Tuning a minibinder against 3-hydroxybutyryl-CoA dehydratase

The target is 3-hydroxybutyryl-CoA dehydratase from Enterocloster: MAMMQFEQKTVDTLKIGDFSLFTKTVSETDIVLYAGISADFAPVHLNEQYAAQTRFGSRIAHPMLLGTMAGGAIYRLLSPSSICVKREFEVIAPVFAGETVTIRAEIASLDREHNRVVVEFECYNVKEELVLRGSSLEALDLVEGEQVKA

The starting design is a minibinder of 68 residues: MAEFIKEIFRGGYGEEALQASRELSEEFSKEQLKRIERKVARKALEYDLDFDKIPDDELEEIFEEVRR

A model of the two together, with the target as the first chain:
Amino acid sequence: MAMMQFEQKTVDTLKIGDFSLFTKTVSETDIVLYAGISADFAPVHLNEQYAAQTRFGSRIAHPMLLGTMAGGAIYRLLSPSSICVKREFEVIAPVFAGETVTIRAEIASLDREHNRVVVEFECYNVKEELVLRGSSLEALDLVEGEQVKA
Amino acid sequence: MAEFIKEIFRGGYGEEALQASRELSEEFSKEQLKRIERKVARKALEYDLDFDKIPDDELEEIFEEVRR
């Protein structure tokens, strides 16, 4: 038998309102790793002495790291069947190193003609404050043929 | 309901997580669900983000708070 099977999700098996969550502590290590992969070494993210002099008062996560983390919630909804076509988000509040956030992703629309899904997402801290929101346009046409077993 | 919310936070991409999403949506409105989710995430800090360790009675208290 096959070693590993990845059951596909399609516009026919998903429903508007299906949602997922992703909860994670945003560590100093996460921020350093993101700086390395993005080449964004701005001192507000990495240098506490500098960040302490900013209006934030301490190091903050890159806003783009948060937008990237939305993929963790979207992956739970749509993997292995999707690839991101477009992602838009706005950052509403800073996230400090060591803070825990939850991202909620929800299917907002299904486009059967083009095999695309719009996923809306929001990120909250543990004080229940909104820190980021956005949407992702995801294509579901990665695997041709039968997309769902049985 | 406690098992479904734990399943959502466990976070696989299999049918169990998707079904848990749908079961929760039948019981609670979206706004109620968002409040539950935030409160559960906050509670989970007391358990090192191990959602399976949160006692069911503590989760049921959250559900009842939101139903009011």
């Amino acid at each position: 038998m096959a070693m590993m099977q990845f059951e596909q999700k399609t516009v026919d098996t998903l429903k508007i309102g299906d949602f997922s969550l992703f909860t994670k502590t945003v560590s100093e290590t996460d921020i350093v790793l993101y700086a390395g992969i993005s080449a964004d070494f701005a001192p507000v993210h990495l240098n506490e002495q500098y960040a302490a002099q900013t209006r934030f008062g301490s190091r903050i996560a890159h806003p783009m790291l948060l937008g990237t983390m939305a993929g963790g919630a979207i992956y739970r909804l749509l993997s292995p069947s999707s690839i991101c076509v477009k992602r838009e988000f706005e950052v509403i509040a800073p996230v400090f190193a060591g803070e825990t956030v939850t991202i909620r992703a929800e299917i907002a629309s299904l486009d059967r003609e083009h095999n695309r899904v719009v996923v809306e997402f929001e990120c909250y801290n543990v004080k229940e404050e909104l820190v980021l929101r956005g949407s992702s346009l995801e294509a579901l046409d990665l695997v041709e043929g039968e997309q769902v077993k049985a | 309901m406690a098992e479904f919310i734990k399943e959502i936070f466990r976070g696989g991409y299999g049918e169990e997580a998707l079904q848990a999403s749908r079961e929760l949506s039948e019981e609670f409105s979206k706004e109620q669900l968002k409040r539950i989710e935030r409160k559960v995430a906050r509670k989970a800090l007391e358990y090192d983000l191990d959602f399976d360790k949160i006692p069911d009675d503590e989760l049921e208290e959250i559900f009842e708070e939101v139903r009011r």

The site lies mostly on the target's strands, where Phe19 and Leu21 offer a hydrophobic patch and Asp18, Arg104, Glu106 and Glu122 supply charges. The binder covers the patch with Ile8 and Phe9 from helix 1, Ser21 from helix 2 and Leu33 from helix 3, while its first loop reaches the target's helical residues Tyr75 and Arg76.

All structures and binding outcomes here are computed, not measured. Each candidate is made from, and compared with, the best sequence so far, called the working design.

When introduced into the starting binder, Arg22Tyr is predicted to impair binding severely. Arg22, in helix 2, forms a salt bridge with target Asp18 and a hydrogen bond to the backbone of target Thr13, while lying against the similarly charged target Lys15. Tyrosine cannot supply the salt bridge, a plausible reason why the candidate has no reliable placement on the target.

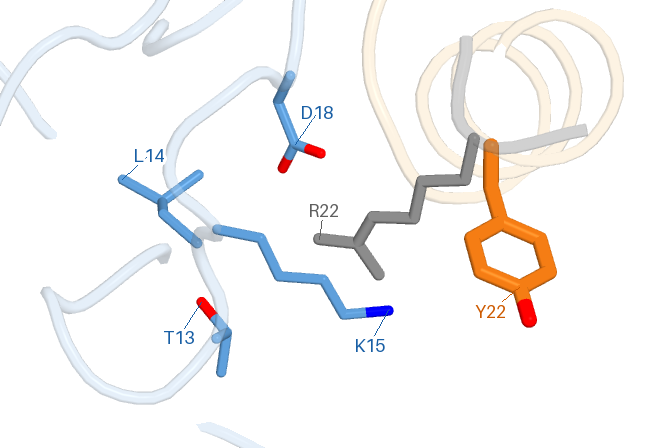
Arg22Tyr is shown near target Thr13, Lys15 and Asp18, with the old side chain gray, the new one orange and target residues blue. In every panel, a dashed line is a polar contact in that particular model; the text goes by what most predictions agree on, which may be fewer bonds.

Against the working design, Tyr13Gln/Leu18His likely loses on binding. Tyr13, in the binder's first loop, rests against target Phe6, Tyr75, Arg76, Ser79 and Pro80, and Leu18 in helix 2 touches target Asp18. Both replacements are more polar and may give up useful packing, but the modeled complex is too uncertain to show their contacts.

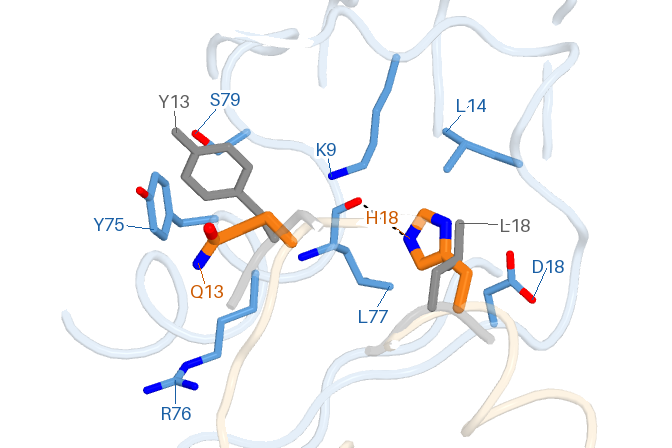
Tyr13Gln and Leu18His appear with target residues including Asp18, Tyr75 and Arg76.

The model estimates that Tyr13Ser/Ser21Tyr greatly diminishes binding. One mutation removes the loop's aromatic ring. The other puts a ring where the binder's small Ser21 touches target Phe19 and hydrogen bonds to its backbone. No dependable pose emerges, and this pair alone cannot distinguish lost packing from new crowding.

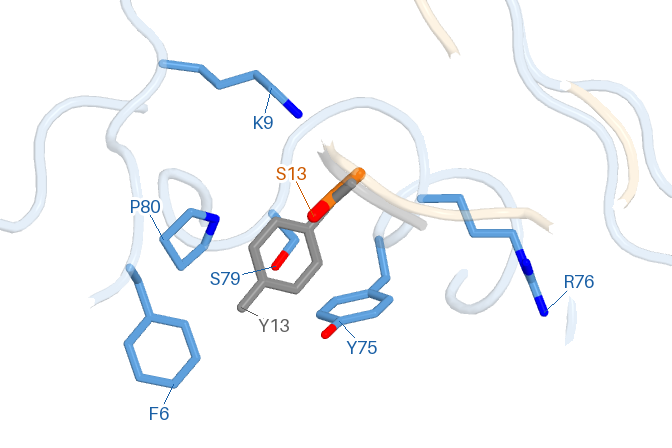
Tyr13Ser is drawn among target Phe6, Lys9, Tyr75, Arg76, Ser79 and Pro80.

In this binder, Tyr13Val/Leu33Lys is expected to impair binding. Valine offers the loop less surface than tyrosine, while lysine brings a charge to the spot where binder Leu33 meets target Phe19. Burying an unpaired charge is generally costly, although without a trustworthy complex either mutation could be responsible.

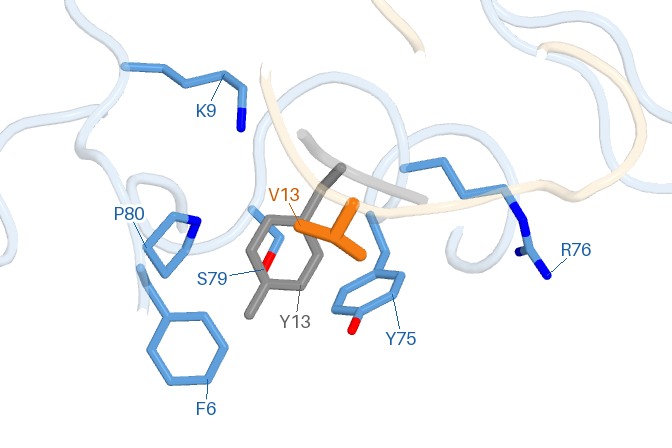
Tyr13Val is shown with target residues including Phe6, Tyr75, Arg76 and Pro80.

Gly11Lys/Leu49Gly likely loses to the working design on binding. Both positions lie in binder loops: the Gly11 backbone hydrogen bonds to target Arg76, and Leu49 leans on target Thr100. The mutations could restrict the first loop and strip packing from the other, but the model cannot place this candidate with confidence.

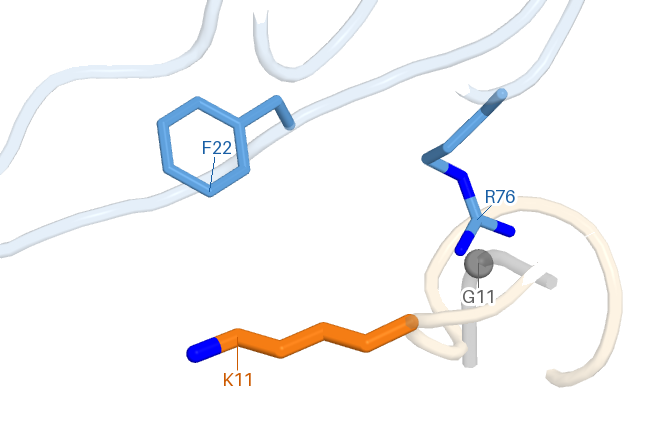
Gly11Lys appears beside target Phe22 and Arg76.

By the model's estimate, Arg38Met leaves binding about the same. Arg38, in helix 3, lies against target Tyr124 and Glu128 and hydrogen bonds to the tyrosine. Methionine loses the bond but keeps the packing, which suggests that a long side chain does most of the work here. With no clear gain, the mutation is not kept.

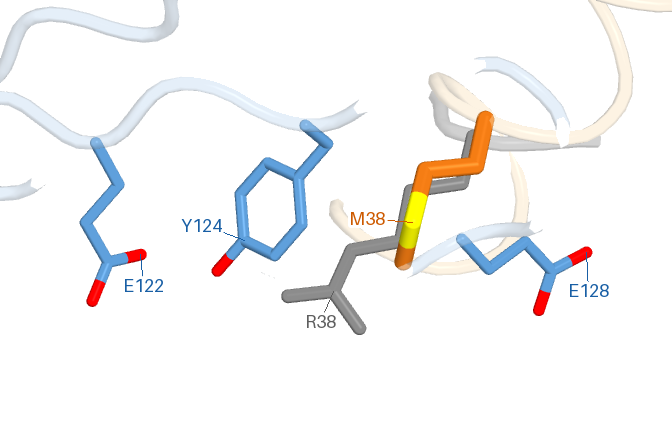
Arg38Met is shown with target Glu122, Tyr124 and Glu128.

Introduced alone, Ser21Tyr is predicted to impair binding severely. No convincing complex forms, so this mutation would suffice to explain the earlier result for Tyr13Ser/Ser21Tyr. Serine lets helix 2 approach the backbone of target Phe19 closely, and a tyrosine ring probably cannot fit in that space.

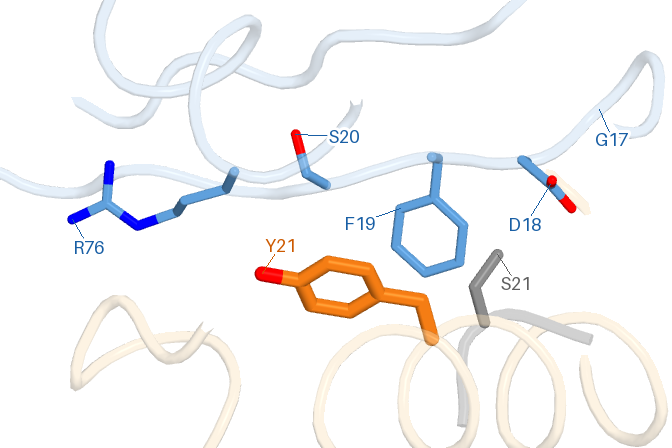
Ser21Tyr is drawn beside target Gly17, Asp18, Phe19, Ser20 and Arg76.

Against the working design, Ser25Asn/Lys30Arg likely wins on binding. Ser25 in helix 2 only grazes target Gly17 and Phe19, whereas the longer asparagine hydrogen bonds to the Gly17 backbone and lies against Phe19. In helix 3, Arg30 retains lysine's salt bridge to target Glu106 and adds packing there, despite approaching the positive target Arg104. Binder Arg22 also settles against target Asp18. Either mutation could account for the gain, and both enter the working design.

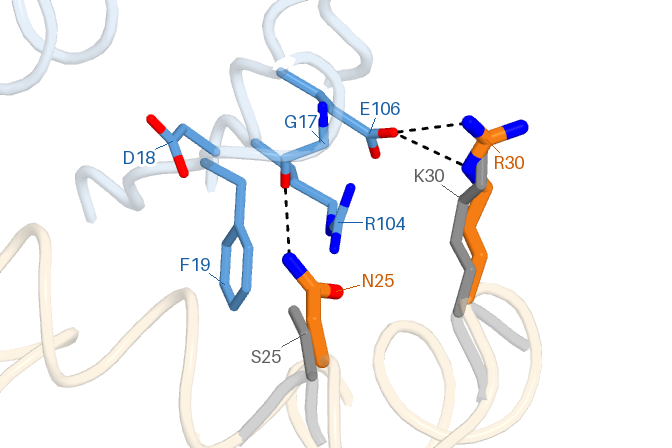
Ser25Asn and Lys30Arg appear with target Gly17, Asp18, Phe19, Arg104 and Glu106.

The model estimates that Arg22Leu sharply diminishes binding. Leucine can reproduce neither arginine's salt bridge to target Asp18 nor its hydrogen bond to target Thr13, and the candidate's pose is unresolved. Since aromatic and aliphatic replacements both fare badly, the position appears to depend on those polar interactions.

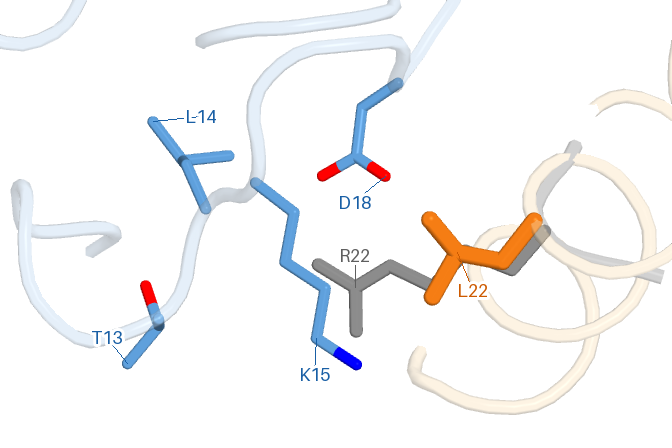
Arg22Leu is laid onto the earlier design's pose near target Thr13, Leu14, Lys15 and Asp18.

When introduced together, Leu24Trp/Arg42Ser is expected to weaken binding greatly. Leu24 in helix 2 touches target Phe19, while Arg42 in helix 3 forms a salt bridge with target Glu128 and a hydrogen bond to the backbone of target Val126. Tryptophan may be too bulky, and serine is short and uncharged. The model offers no reliable complex, and the effects cannot be separated.

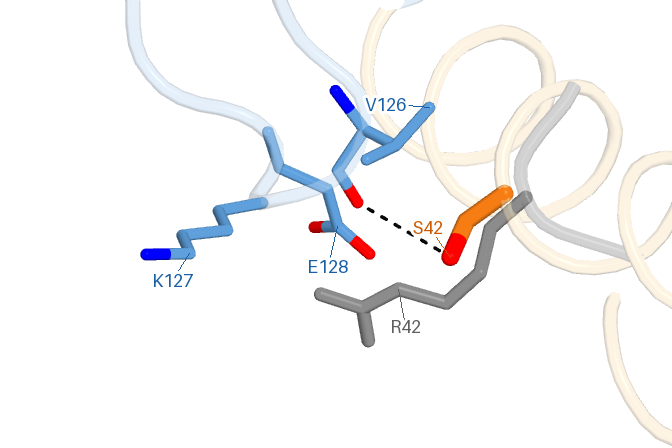
Arg42Ser is shown beside target Val126, Lys127 and Glu128.

Compared with the working design, Tyr13Ser/Glu37Gln likely loses on binding. Binder Ser13 gives up tyrosine's contact with target Tyr75, though it touches target Arg76 and makes a backbone hydrogen bond to target Lys9. In helix 3, Gln37 still lies against target Leu21 and Arg104, but glutamate's salt bridge to that arginine becomes a hydrogen bond. Binder Arg38 also trades its bond to target Tyr124 for a salt bridge to target Glu128. The missing ring, the missing charge or both may explain the loss.

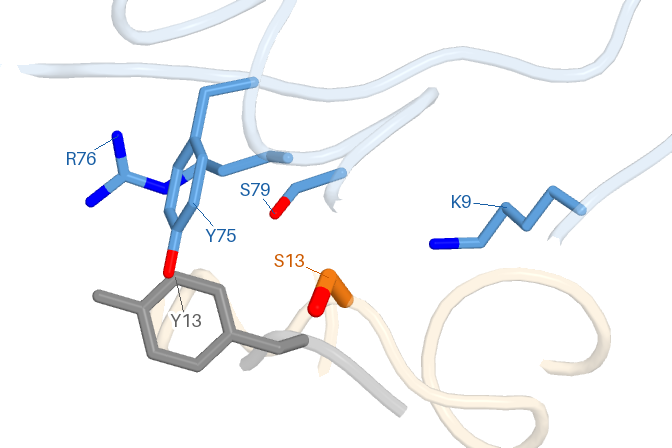
Tyr13Ser appears with target Lys9, Tyr75, Arg76 and Ser79.

The computed effect of Arg30Gln/Glu37Arg is a large drop in binding. Glutamine removes the charge that pairs with target Glu106, and the new arginine puts a positive charge opposite target Arg104. Lost attraction and added repulsion are a reasonable explanation, although there is no firm pose to confirm it.

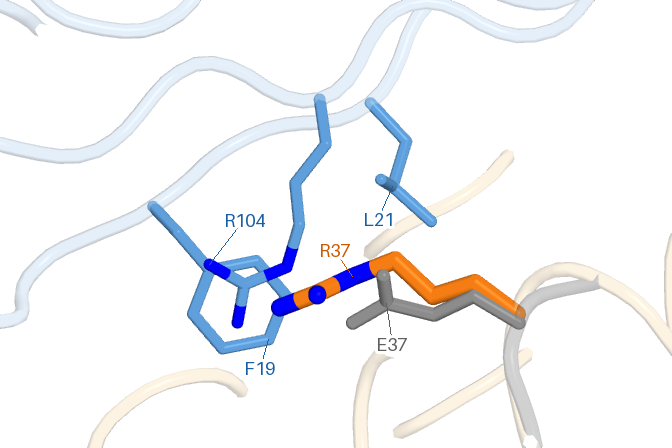
Glu37Arg is laid onto the earlier design's pose beside target Phe19, Leu21 and Arg104.

In this binder, Ile8Leu/Tyr13Ile is predicted to improve binding. Leu8 in helix 1 covers target Phe19 and Leu21, as isoleucine does. In the loop, Ile13 meets target Tyr75 and Arg76, where the working design's tyrosine meets only Tyr75. Binder Leu45 meanwhile loses contact with target Thr100. A better hydrophobic fit at either mutated position could explain the gain, and position 13 evidently need not be aromatic. Both mutations are carried forward.

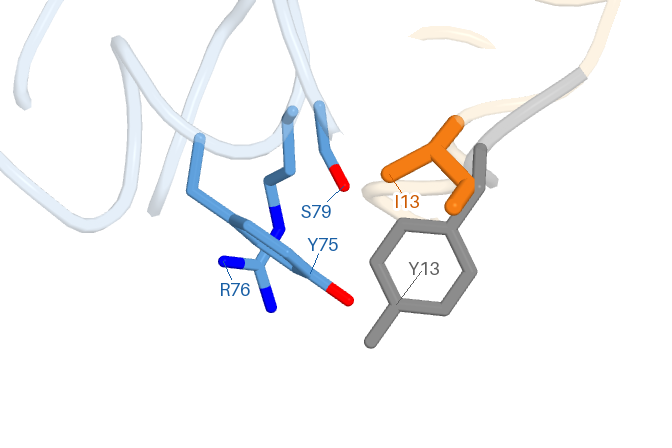
Tyr13Ile is drawn with target Tyr75, Arg76 and Ser79.

Against this new working design, Ser21Ala/Asn25Ser likely loses on binding. Binder Ala21 keeps serine's contact with target Phe19, but Ser25 loses the hydrogen bond to target Gly17 and only brushes Phe19. Binder Arg22 also fits less closely against target Asp18, while binder Leu45 regains target Thr100. The pattern supports a useful role for Asn25, though the alanine may contribute to the loss.

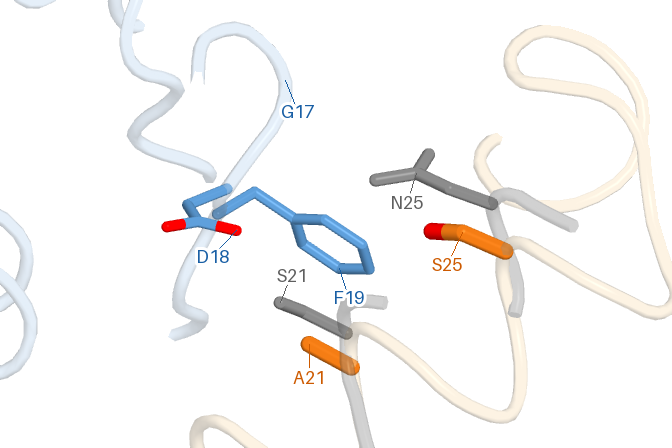
Ser21Ala and Asn25Ser are shown beside target Gly17, Asp18 and Phe19.

The model estimates that Phe9Met makes essentially no difference to binding. Both side chains reach from helix 1 to target Leu21, so a flexible hydrophobic group seems able to stand in for the ring. Binder Arg42 gains a hydrogen bond to the backbone of target Val126 without evident benefit, and Phe9 stays.

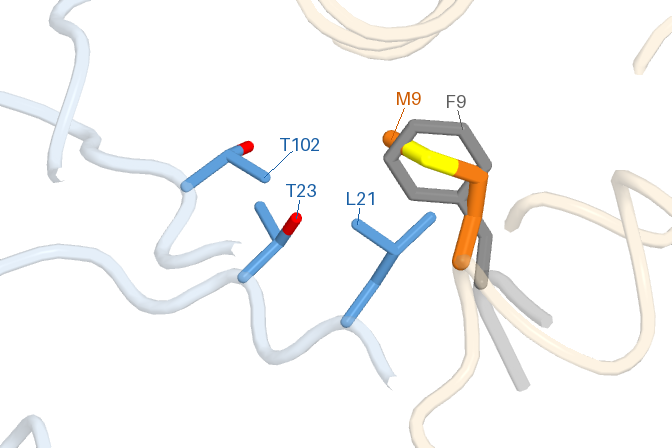
Phe9Met appears near target Leu21, Thr23 and Thr102.

When introduced into the working design, Gly11Lys/Arg38Lys is expected to impair binding. Binder Lys38 preserves arginine's packing against target Tyr124 and Glu128. Binder Lys11 loses glycine's backbone hydrogen bond to target Arg76 and makes only glancing contact with that residue and target Thr23. Since position 38 also tolerates methionine, Gly11Lys is the likelier cause, though this pair does not isolate it.

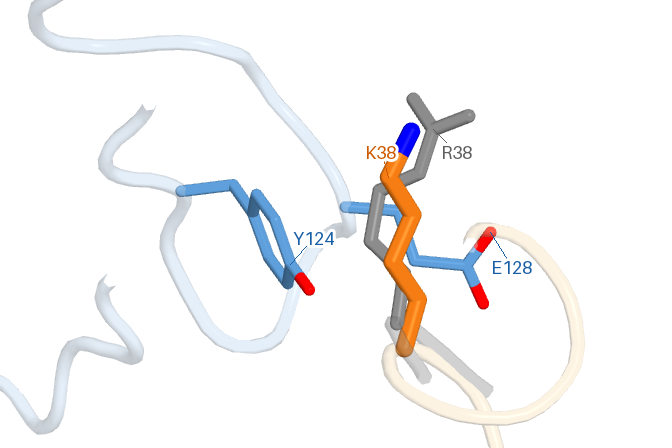
Arg38Lys is shown with target Tyr124 and Glu128.

Leu18Arg likely wins on binding against the working design. Leucine at this helix 2 position touches only target Asp18. Arginine keeps that contact, extends to target Leu14 and hydrogen bonds to the backbone of target Leu77 and Ser79, so its length and hydrogen bond donors probably explain the gain. Nearby, binder Gly14 takes over from Gly11 in bonding to target Arg76, now backbone to backbone. Binder Ser21 recovers its bond to target Phe19, and binder Arg38 gains a salt bridge to target Glu122. The mutation is kept.

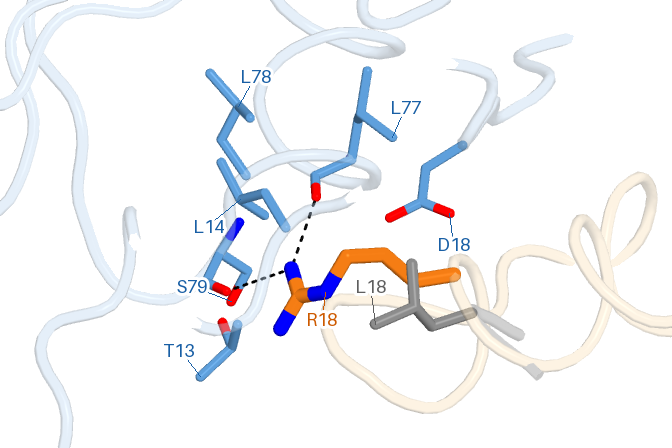
Leu18Arg is drawn among target residues including Leu14, Asp18, Leu77 and Ser79.

By the model's estimate, Leu33Ala greatly diminishes binding. Leu33 reaches from helix 3 to target Phe19, and alanine's methyl group probably leaves a gap there. The truncation might also loosen the binder's own helical packing, but with no credible pose these explanations remain open.

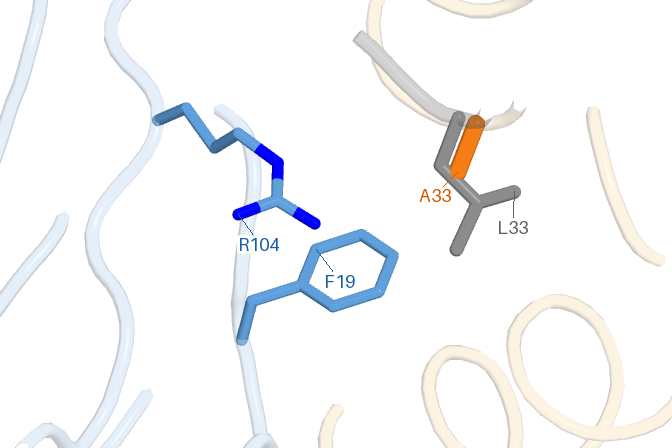
Leu33Ala appears beside target Phe19 and Arg104.

The best design overall carries Ile8Leu/Tyr13Ile/Leu18Arg/Ser25Asn/Lys30Arg. It has a confidently modeled interface and is predicted to bind far better than the start.

Its sequence is: MAEFIKELFRGGIGEEARQASRELNEEFSREQLKRIERKVARKALEYDLDFDKIPDDELEEIFEEVRR

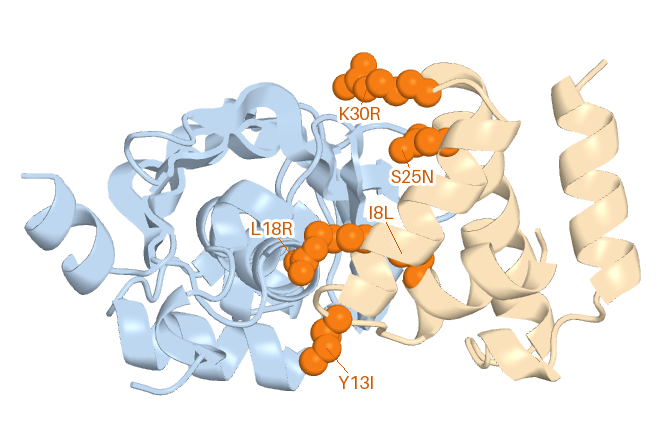
The whole final complex shows the target in pale blue and the binder in pale orange, with side chains that differ from the start as orange spheres.

The predictions favor a binder that surrounds target Phe19 and Leu21 with hydrophobic side chains, here Leu8, Phe9, Leu24 and especially Leu33. Methionine serves about as well at position 9. In the first loop, Ile13 suits target Tyr75 and Arg76, although its benefit is seen only together with Leu8.

Along helix 2, they favor polar groups that reach the target's backbone: a long Arg18, a small Ser21, the amide of Asn25, and Arg22, which also pairs with target Asp18. Along helix 3, they favor complementary charges, with binder Arg30 facing target Glu106, binder Lys34 and Arg38 facing target Glu122, binder Glu37 facing target Arg104, and binder Arg42 facing target Glu128. The charge at position 38 appears dispensable, at least in the starting design.

The clearest things to avoid in the binder are an uncharged, hydrophobic replacement for Arg22, a bulky ring at position 21 and a shortened side chain at position 33. Evidence from paired mutations also argues, less firmly, against lysine at 11 or 33, tryptophan at 24, serine at 42, and removing or reversing the negative charge at 37.